# Substitutions in an antibody Fv modelled against the HicA toxin

The target is the *Dyadobacter* toxin HicA, or possibly one domain of it: MKARKSKDIQKALQKQGFESFTEKDHHQLHYLVVDGKKQAIFTYVGKAPLSPELMDTLSGQLQLSEEKMAESFFSGRLNPEKYVGMLREKEIIG

The starting antibody Fv is: VH: QVQLQQPGAELVKPGASVKLSCKASGYIFTVYPMNWVKQRPGQGLEWIGNVYPAEDDINYNEKFKNKATLTVDTSSSTAYMQLSSLTSDDSAFYYCVRMENFTFDYWGQGTLVTVSA VL: EIVMTQAAPSVPVTPGESVSISCRSSKSRNPVVADLLLNWFLQRPGQSPQLLIYRASARASGVPDRFSGSGSETAFTLRTSRVEAEDVGVYYCMQGSPSSSTFGSGTKLELK

Modelled complex:
Amino acid sequence: MKARKSKDIQKALQKQGFESFTEKDHHQLHYLVVDGKKQAIFTYVGKAPLSPELMDTLSGQLQLSEEKMAESFFSGRLNPEKYVGMLREKEIIG
Amino acid sequence: QVQLQQPGAELVKPGASVKLSCKASGYIFTVYPMNWVKQRPGQGLEWIGNVYPAEDDINYNEKFKNKATLTVDTSSSTAYMQLSSLTSDDSAFYYCVRMENFTFDYWGQGTLVTVSA
Amino acid sequence: EIVMTQAAPSVPVTPGESVSISCRSSKSRNPVVADLLLNWFLQRPGQSPQLLIYRASARASGVPDRFSGSGSETAFTLRTSRVEAEDVGVYYCMQGSPSSSTFGSGTKLELK
Repeated sequence: MKARKSKDIQKALQKQGFESFTEKDHHQLHYLVVDGKKQAIFTYVGKAPLSPELMDTLSGQLQLSEEKMAESFFSGRLNPEKYVGMLREKEIIG
Repeated sequence: QVQLQQPGAELVKPGASVKLSCKASGYIFTVYPMNWVKQRPGQGLEWIGNVYPAEDDINYNEKFKNKATLTVDTSSSTAYMQLSSLTSDDSAFYYCVRMENFTFDYWGQGTLVTVSA
Repeated sequence: EIVMTQAAPSVPVTPGESVSISCRSSKSRNPVVADLLLNWFLQRPGQSPQLLIYRASARASGVPDRFSGSGSETAFTLRTSRVEAEDVGVYYCMQGSPSSSTFGSGTKLELK
């Protein structure tokens, strides 16, 4: 995975339907909402740029097992309906 | 395969300091925050604080802010906790614990610190 | 500050019984995600704590299916059906946080 800035990751998450919760000291938890329902897909994003290793872990937390789809997700090119469709096809969400 | 290796025991004098170690293996150390937990014998668990190694972000329980100092050495995949101005109240097991997405999934075996004159 | 309370400090059991252990938080900073942050641990005598349940209801690897968890917002329950001798120990709930994780007071499960 490409290393990425935290700001760019947050923008990609918002585009894909993630909502955020900020705790003390600006730590952010991001969780997926589909059709008004919270899903058990969530991750933490801090302030620092994410190394390729952190990006690999983040992709796993978001159920992005294929690198091409993961890179499209974080670059903002992935259609949100494709992401949700993949999750439904794999029966990760209802 | 994930392992957090801690020394079994430390015997220290009142008023001294001790630096406890937690050597991580089986995963990429900088990807997961490391947490520290206190447990006095026969008592419950207390969260002390954590370190995010990639961000060098350190968070403390207010109760331990002036007692514990948390550091990491990413080159050796080792987390450290220094306890200062030791008293008998500091005699306890101290665990390091890996956090994966807000879950404490792997625990060290703990170090028993005994503060004795 | 959030306080996690387990009302029963101990629960005596007979092997084969079903048991429920309660955990309650004094408040929820975000009720929507409170269940995602809720963990249960078992600490057997002489051992470090072991993760049993995460996200309020998901079993950790290797945990028998007789263990289950439920709850949301401020009230959570761990249940074990058909208690076995290896299930004795102290059960702790914990609310995870990026900067301020909090343990419950603990509930000891002990054989009659």

The site spans target strands bearing Phe21, Leu29, Tyr31, Phe42 and Tyr44, loops bearing Glu23, His27, Lys38 and Ala48, and a helical patch of Glu53, Leu54, Thr57 and Gln61. Antibody residues are marked VH or VL and numbered sequentially along each chain; unmarked residues are the target's.

All structures and binding effects described here are computed, not measured. Each variant is made from, and compared with, the best design so far, termed the incumbent.

## Lysine in place of VL Leu36

VL Leu36, in CDR-L1, rests against Lys38, Ala40 and Phe42. The lysine variant's predicted affinity falls sharply, and no reliable pose emerges. A positive charge is probably unwelcome on this largely nonpolar patch beside Lys38.

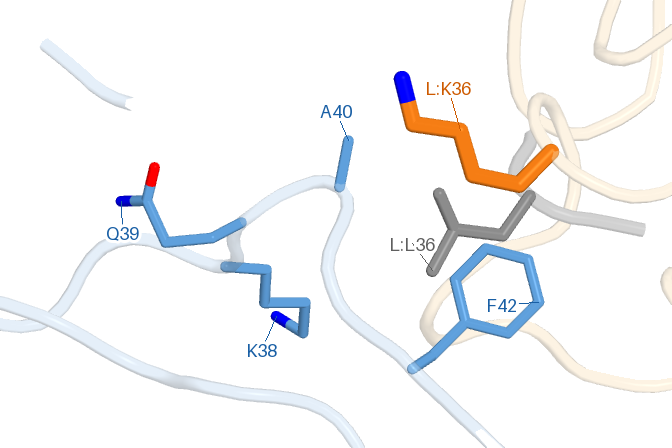
Lysine in place of VL Leu36 near Lys38, Ala40 and Phe42, with the old side chain gray, the new one orange and target residues blue. Each close-up shows one of several predicted models, with close polar atoms joined by dashes; the text goes by what most predictions agree on, which may be fewer bonds.

## Methionine in place of VH Val31

VH Val31, in CDR-H1, meets Glu53, Leu54 and Thr57. Methionine is expected to weaken binding. It keeps Leu54 and Thr57 but loses Glu53, while VH Tyr32 leaves Thr57. Despite new hydrogen bonds elsewhere, the long, flexible side chain seems to suit the helix less well than compact valine.

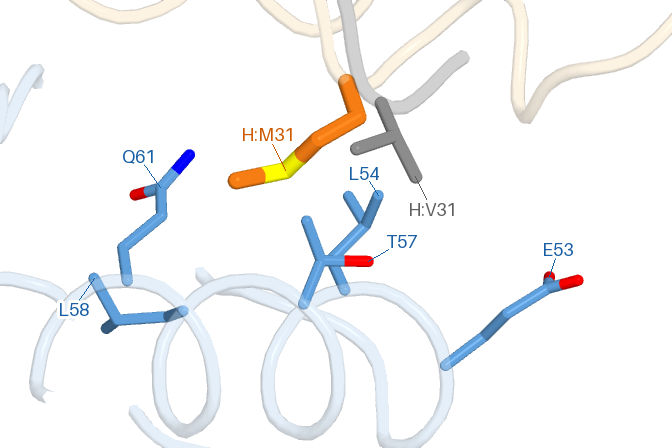
Methionine in place of VH Val31, with Glu53, Leu54 and Thr57.

## Tyrosine in place of VH Glu55

VH Glu55, in CDR-H2, hydrogen-bonds to Tyr44 and the Lys47 backbone and touches Ala48. For tyrosine, predicted binding is higher, and this variant becomes the incumbent. The ring gives up those hydrogen bonds to lie against Tyr44, Gly46, Ala48 and Leu54. Covering this mostly nonpolar surface is apparently worth more than the carboxylate's bonds.

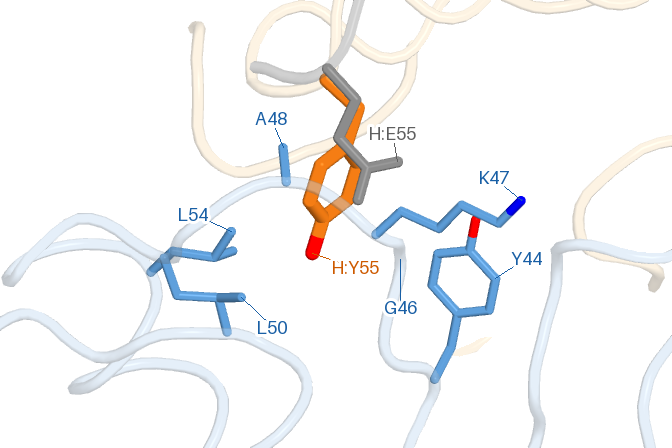
Tyrosine in place of VH Glu55, with Tyr44, Gly46, Lys47, Ala48 and Leu54.

## Tyrosine in place of VH Asp57

VH Asp57, also in CDR-H2, lies against His27 and hydrogen-bonds to it. Tyrosine likely makes the antibody a far looser binder than the incumbent. The complex cannot be modelled with confidence, perhaps because a bulky ring cannot reproduce the short carboxylate's pairing with histidine.

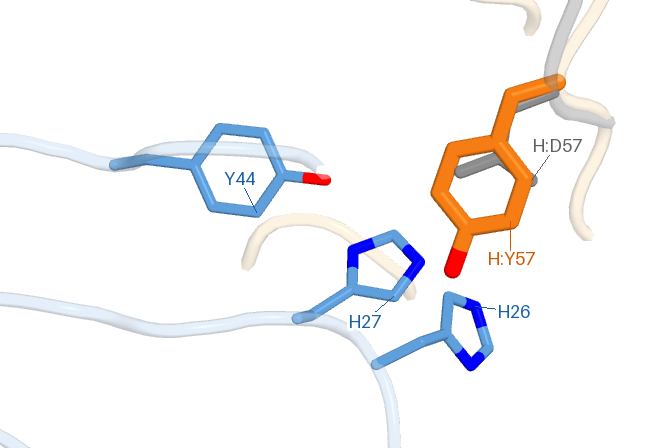
Tyrosine in place of VH Asp57, laid onto the incumbent's pose, with His26, His27 and Tyr44.

## Glutamine, isoleucine and phenylalanine in place of VH Tyr52, VL Val32 and VL Leu36

VH Tyr52 in CDR-H2 contacts Tyr44. VL Val32 in CDR-L1 touches Tyr31 and Lys38, with a backbone hydrogen bond to the latter, and VL Leu36 covers Lys38, Ala40 and Phe42. On balance, the prediction is poorer binding.

VL Phe36 keeps the leucine's partners, and VL Ile32 keeps the backbone bond but loses packing on Lys38. VH Gln52 leaves Tyr44 and only grazes Leu54, and the bond from VH Asp57 to His27 disappears. These losses may explain the decline, but no substitution can be singled out.

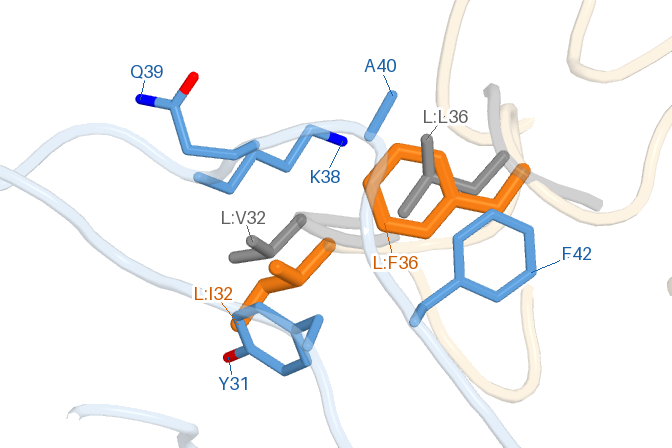
Phenylalanine in place of VL Leu36 and isoleucine in place of VL Val32, with Tyr31, Lys38, Ala40 and Phe42.

## Asparagine, serine and tyrosine in place of VH Phe102, VL Val32 and VL Ser99

VH Phe102, in CDR-H3, sits against Leu29, Phe42 and Tyr44. VL Val32 engages Tyr31 and Lys38, while VL Ser99 in CDR-L3 merely brushes Glu23, Lys24 and His27. The variant's computed affinity drops steeply, and its pose is uncertain. Lost nonpolar packing or crowding by the tyrosine could each contribute.

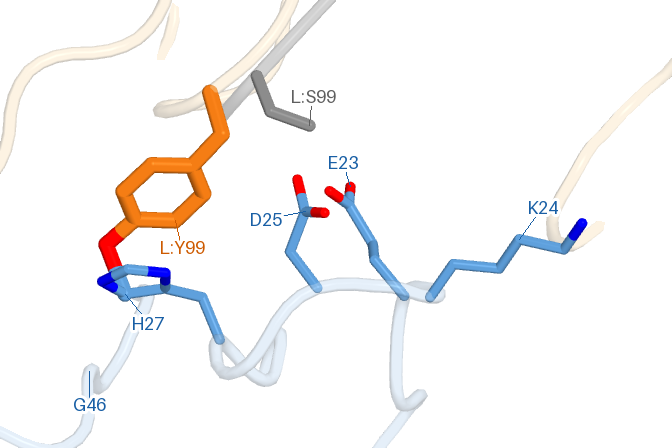
Tyrosine in place of VL Ser99, with Glu23, Lys24 and His27.

## Tryptophan in place of VH Phe102

Here the ring that meets Leu29, Phe42 and Tyr44 is enlarged, with no other change. Tryptophan is expected to weaken binding greatly. It retains Phe42 and Tyr44 but trades Leu29 for Thr43. Although contacts form elsewhere, VH Tyr52, VH Tyr55 and VH Asp57 lose interactions with Tyr44, Gly46 and His27, respectively. The indole may be too large, displacing CDR-H2.

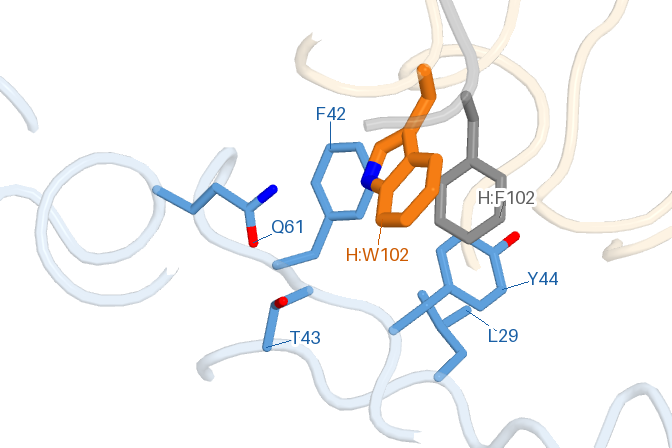
Tryptophan in place of VH Phe102, with Leu29, Phe42, Thr43 and Tyr44.

## Aspartate, isoleucine and valine in place of VH Tyr55, VL Arg29 and VL Pro98

VH Tyr55 covers Tyr44, Gly46, Ala48 and Leu54. VL Arg29 in CDR-L1 forms a salt bridge with Glu23, and VL Pro98 in CDR-L3 touches Glu23, His27 and Tyr44. For this combination, predicted binding is much lower, with no dependable pose. Removing both the ring and the salt bridge is a plausible cause, though neither is isolated.

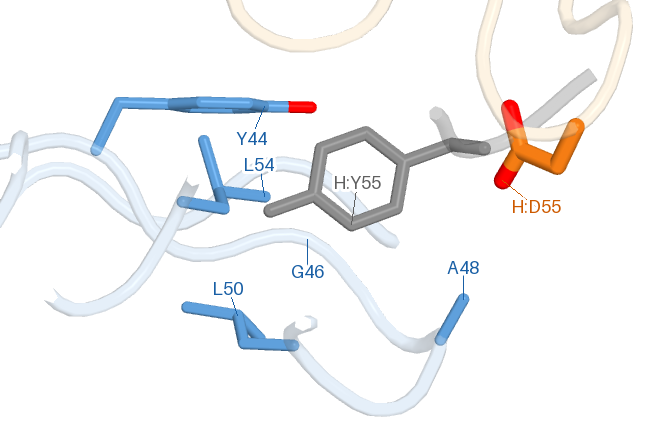
Aspartate in place of VH Tyr55, laid onto the incumbent's pose, with Tyr44, Gly46, Ala48 and Leu54.

## Tryptophan in place of VH Tyr55

This substitution offers a larger ring to the tyrosine's partners, Tyr44, Gly46, Ala48 and Leu54. It likely makes the antibody a looser binder than the incumbent. Tryptophan reaches Leu50 and keeps the others except Gly46, which suggests that a close fit against the glycine matters more than extra bulk.

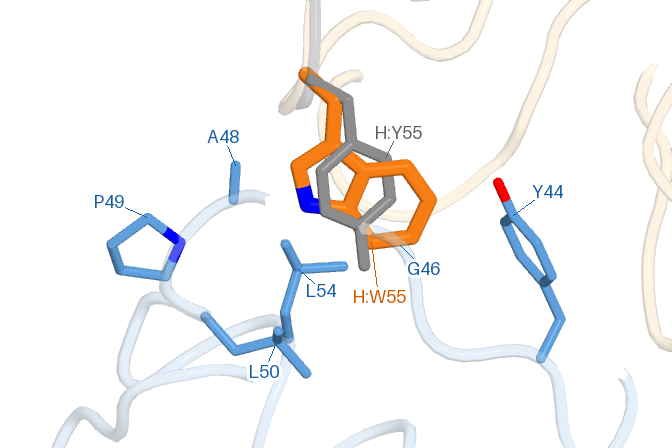
Tryptophan in place of VH Tyr55, with Tyr44, Gly46, Ala48, Leu50 and Leu54.

## Leucine, histidine and glycine in place of VH Ala54, VH Tyr55 and VL Ser99

VH Ala54 only skims Ala48 and Leu54, beside the closely packed VH Tyr55, and VL Ser99 makes marginal contact around Glu23. Overall, the prediction is far poorer binding. No credible pose is obtained, so crowding by leucine, histidine's smaller and more polar ring, and glycine's flexibility all remain possible causes.

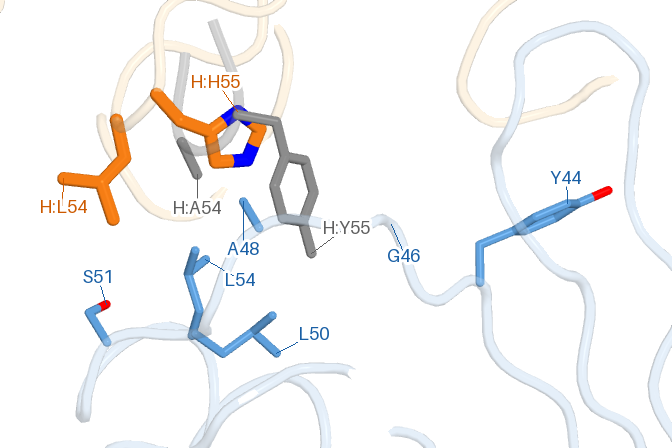
Histidine in place of VH Tyr55 and leucine in place of VH Ala54, with Tyr44, Gly46, Ala48 and Leu54.

## Methionine, serine and threonine in place of VH Asp57, VL Val32 and VL Ser99

VH Asp57 bonds to His27, VL Val32 contacts Tyr31 and Lys38, and VL Ser99 lies at the fringe of the interface. The variant's predicted affinity decreases greatly, and its placement is unresolved. Like the earlier tyrosine, methionine removes the carboxylate facing His27, but the VL substitutions may share responsibility.

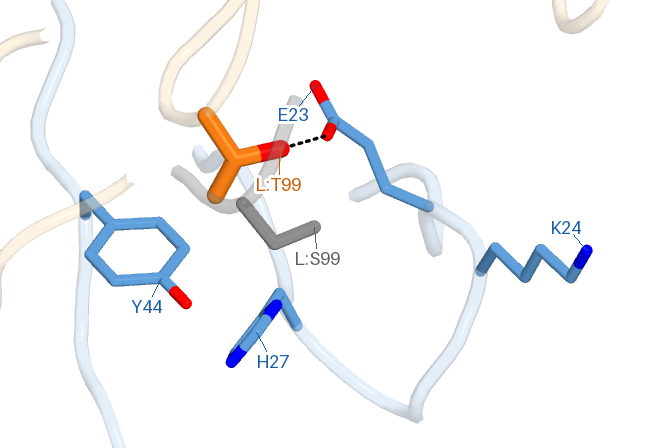
Threonine in place of VL Ser99, with Glu23, Lys24 and His27.

## Valine in place of VL Pro98

The proline's contacts are Glu23, His27 and Tyr44, and this time it is replaced alone. Valine is expected to strengthen binding, and the variant becomes the incumbent. VL Val98 lies against Glu23 and forms a backbone hydrogen bond to it, although VL Leu36 loses Lys38. Replacing proline frees a backbone amide and relaxes the loop, either of which may help. The earlier combination containing this valine evidently masked its benefit.

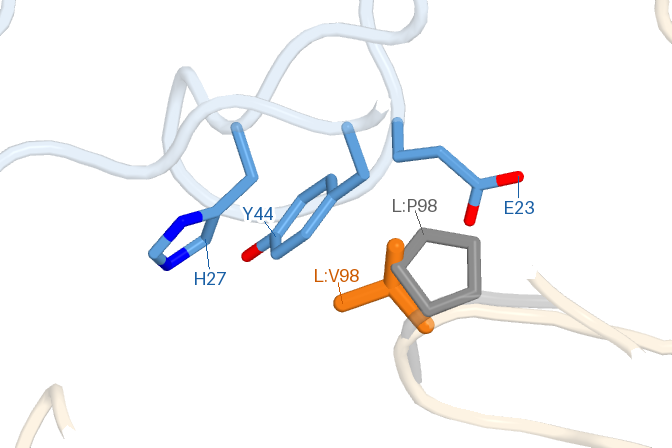
Valine in place of VL Pro98, with Glu23, His27 and Tyr44.

## Isoleucine, threonine and threonine in place of VH Asn101, VH Phe102 and VL Ser97

VH Asn101, in CDR-H3, touches Phe42 and Gln61 and hydrogen-bonds to the Phe42 backbone. VH Phe102 meets Leu29, Phe42 and Tyr44, and VL Ser97 in CDR-L3 bonds to Glu23. For this variant, computed binding is higher, and all three substitutions are carried forward.

VH Ile101 spans Phe42, Thr43, Tyr44 and Gln61, while VH Thr102 keeps only Phe42. VL Thr97 scarcely reaches Tyr44, and both it and VL Val98 lose their bonds to Glu23. Isoleucine may take over the hydrophobic role of the phenylalanine, but the gain can be credited only to the set.

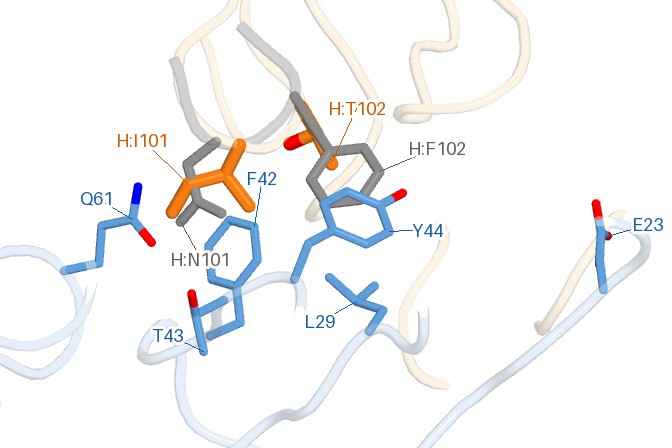
Isoleucine in place of VH Asn101 and threonine in place of VH Phe102, with Leu29, Phe42, Thr43, Tyr44 and Gln61.

## Leucine in place of VL Arg55

VL Arg55, in CDR-L2, rests on Ala40 and Phe42. Leucine likely makes the antibody neither appreciably tighter nor looser, and the incumbent stands. It keeps Phe42 and loses Ala40, with minor shifts elsewhere. The arginine seems to contribute packing here, with little need for its charge.

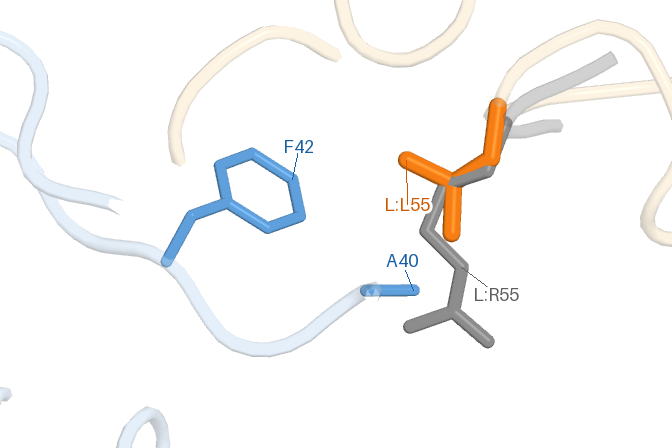
Leucine in place of VL Arg55, with Ala40 and Phe42.

## Glutamine in place of VH Tyr55

In the incumbent, VH Tyr55 contacts His27, Gly46, Ala48 and Leu54 and hydrogen-bonds to the Gly46 backbone. The predicted result for glutamine is poorer binding. It engages only Ala48, touching it and bonding to its backbone. As with the original glutamate, polar bonding appears not to compensate for the ring's coverage.

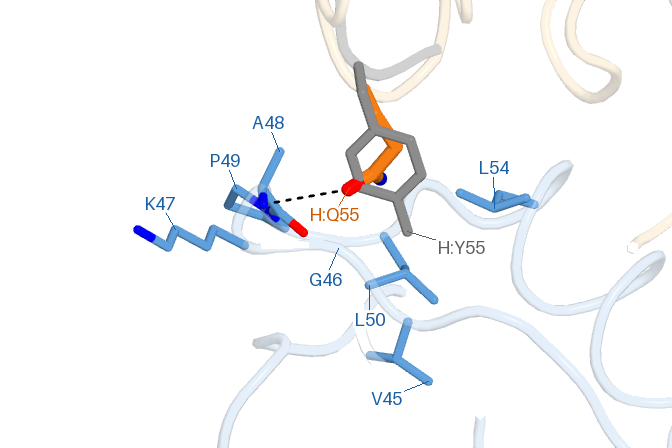
Glutamine in place of VH Tyr55, with Gly46, Ala48 and Leu54.

## The resulting design and what the site favors

The best design carries VH Tyr55, VH Ile101, VH Thr102, VL Thr97 and VL Val98. It is predicted to bind far better than the starting Fv, with a confidently modelled interface.

Its sequences are: VH: QVQLQQPGAELVKPGASVKLSCKASGYIFTVYPMNWVKQRPGQGLEWIGNVYPAYDDINYNEKFKNKATLTVDTSSSTAYMQLSSLTSDDSAFYYCVRMEITTFDYWGQGTLVTVSA VL: EIVMTQAAPSVPVTPGESVSISCRSSKSRNPVVADLLLNWFLQRPGQSPQLLIYRASARASGVPDRFSGSGSETAFTLRTSRVEAEDVGVYYCMQGTVSSSTFGSGTKLELK

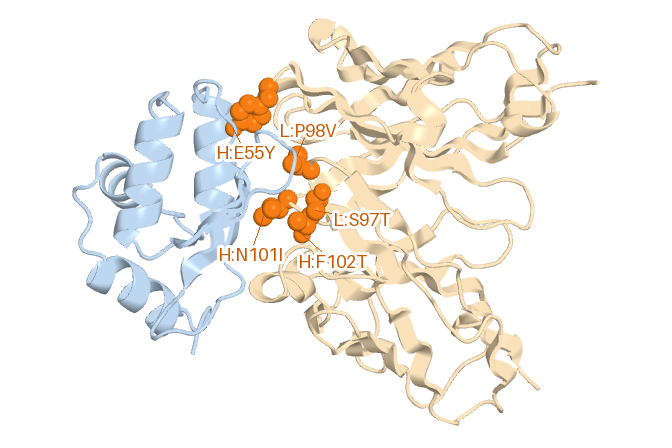
The final complex, with the target pale blue, the binder pale orange and side chains that differ from the start as orange spheres.

The predictions favor well-fitted, largely nonpolar packing across the strands and adjoining loop. At VH 55, tyrosine suits the surface around Gly46, Ala48 and Leu54 better than glutamate, glutamine or tryptophan. VH Ile101 and VH Thr102, introduced together with VL Thr97, cover the region of Phe42 and Tyr44. Valine is preferred to proline at VL 98, where it finally contacts His27 and bonds through its backbone to Tyr44. Compact VH Val31 suits the helix and uncharged VL Leu36 suits Ala40 and Phe42, while VL 55 accepts arginine or leucine.

Around this packing, the models support keeping VH Asp57 against His27 and VL Val32 against Tyr31 and Lys38. The salt bridges from VL Arg29 to Glu23 and VL Asp35 to Lys38 also persist, though neither is tested alone. The predictions argue most strongly against lysine at VL 36, tyrosine at VH 57 and tryptophan at VH 102.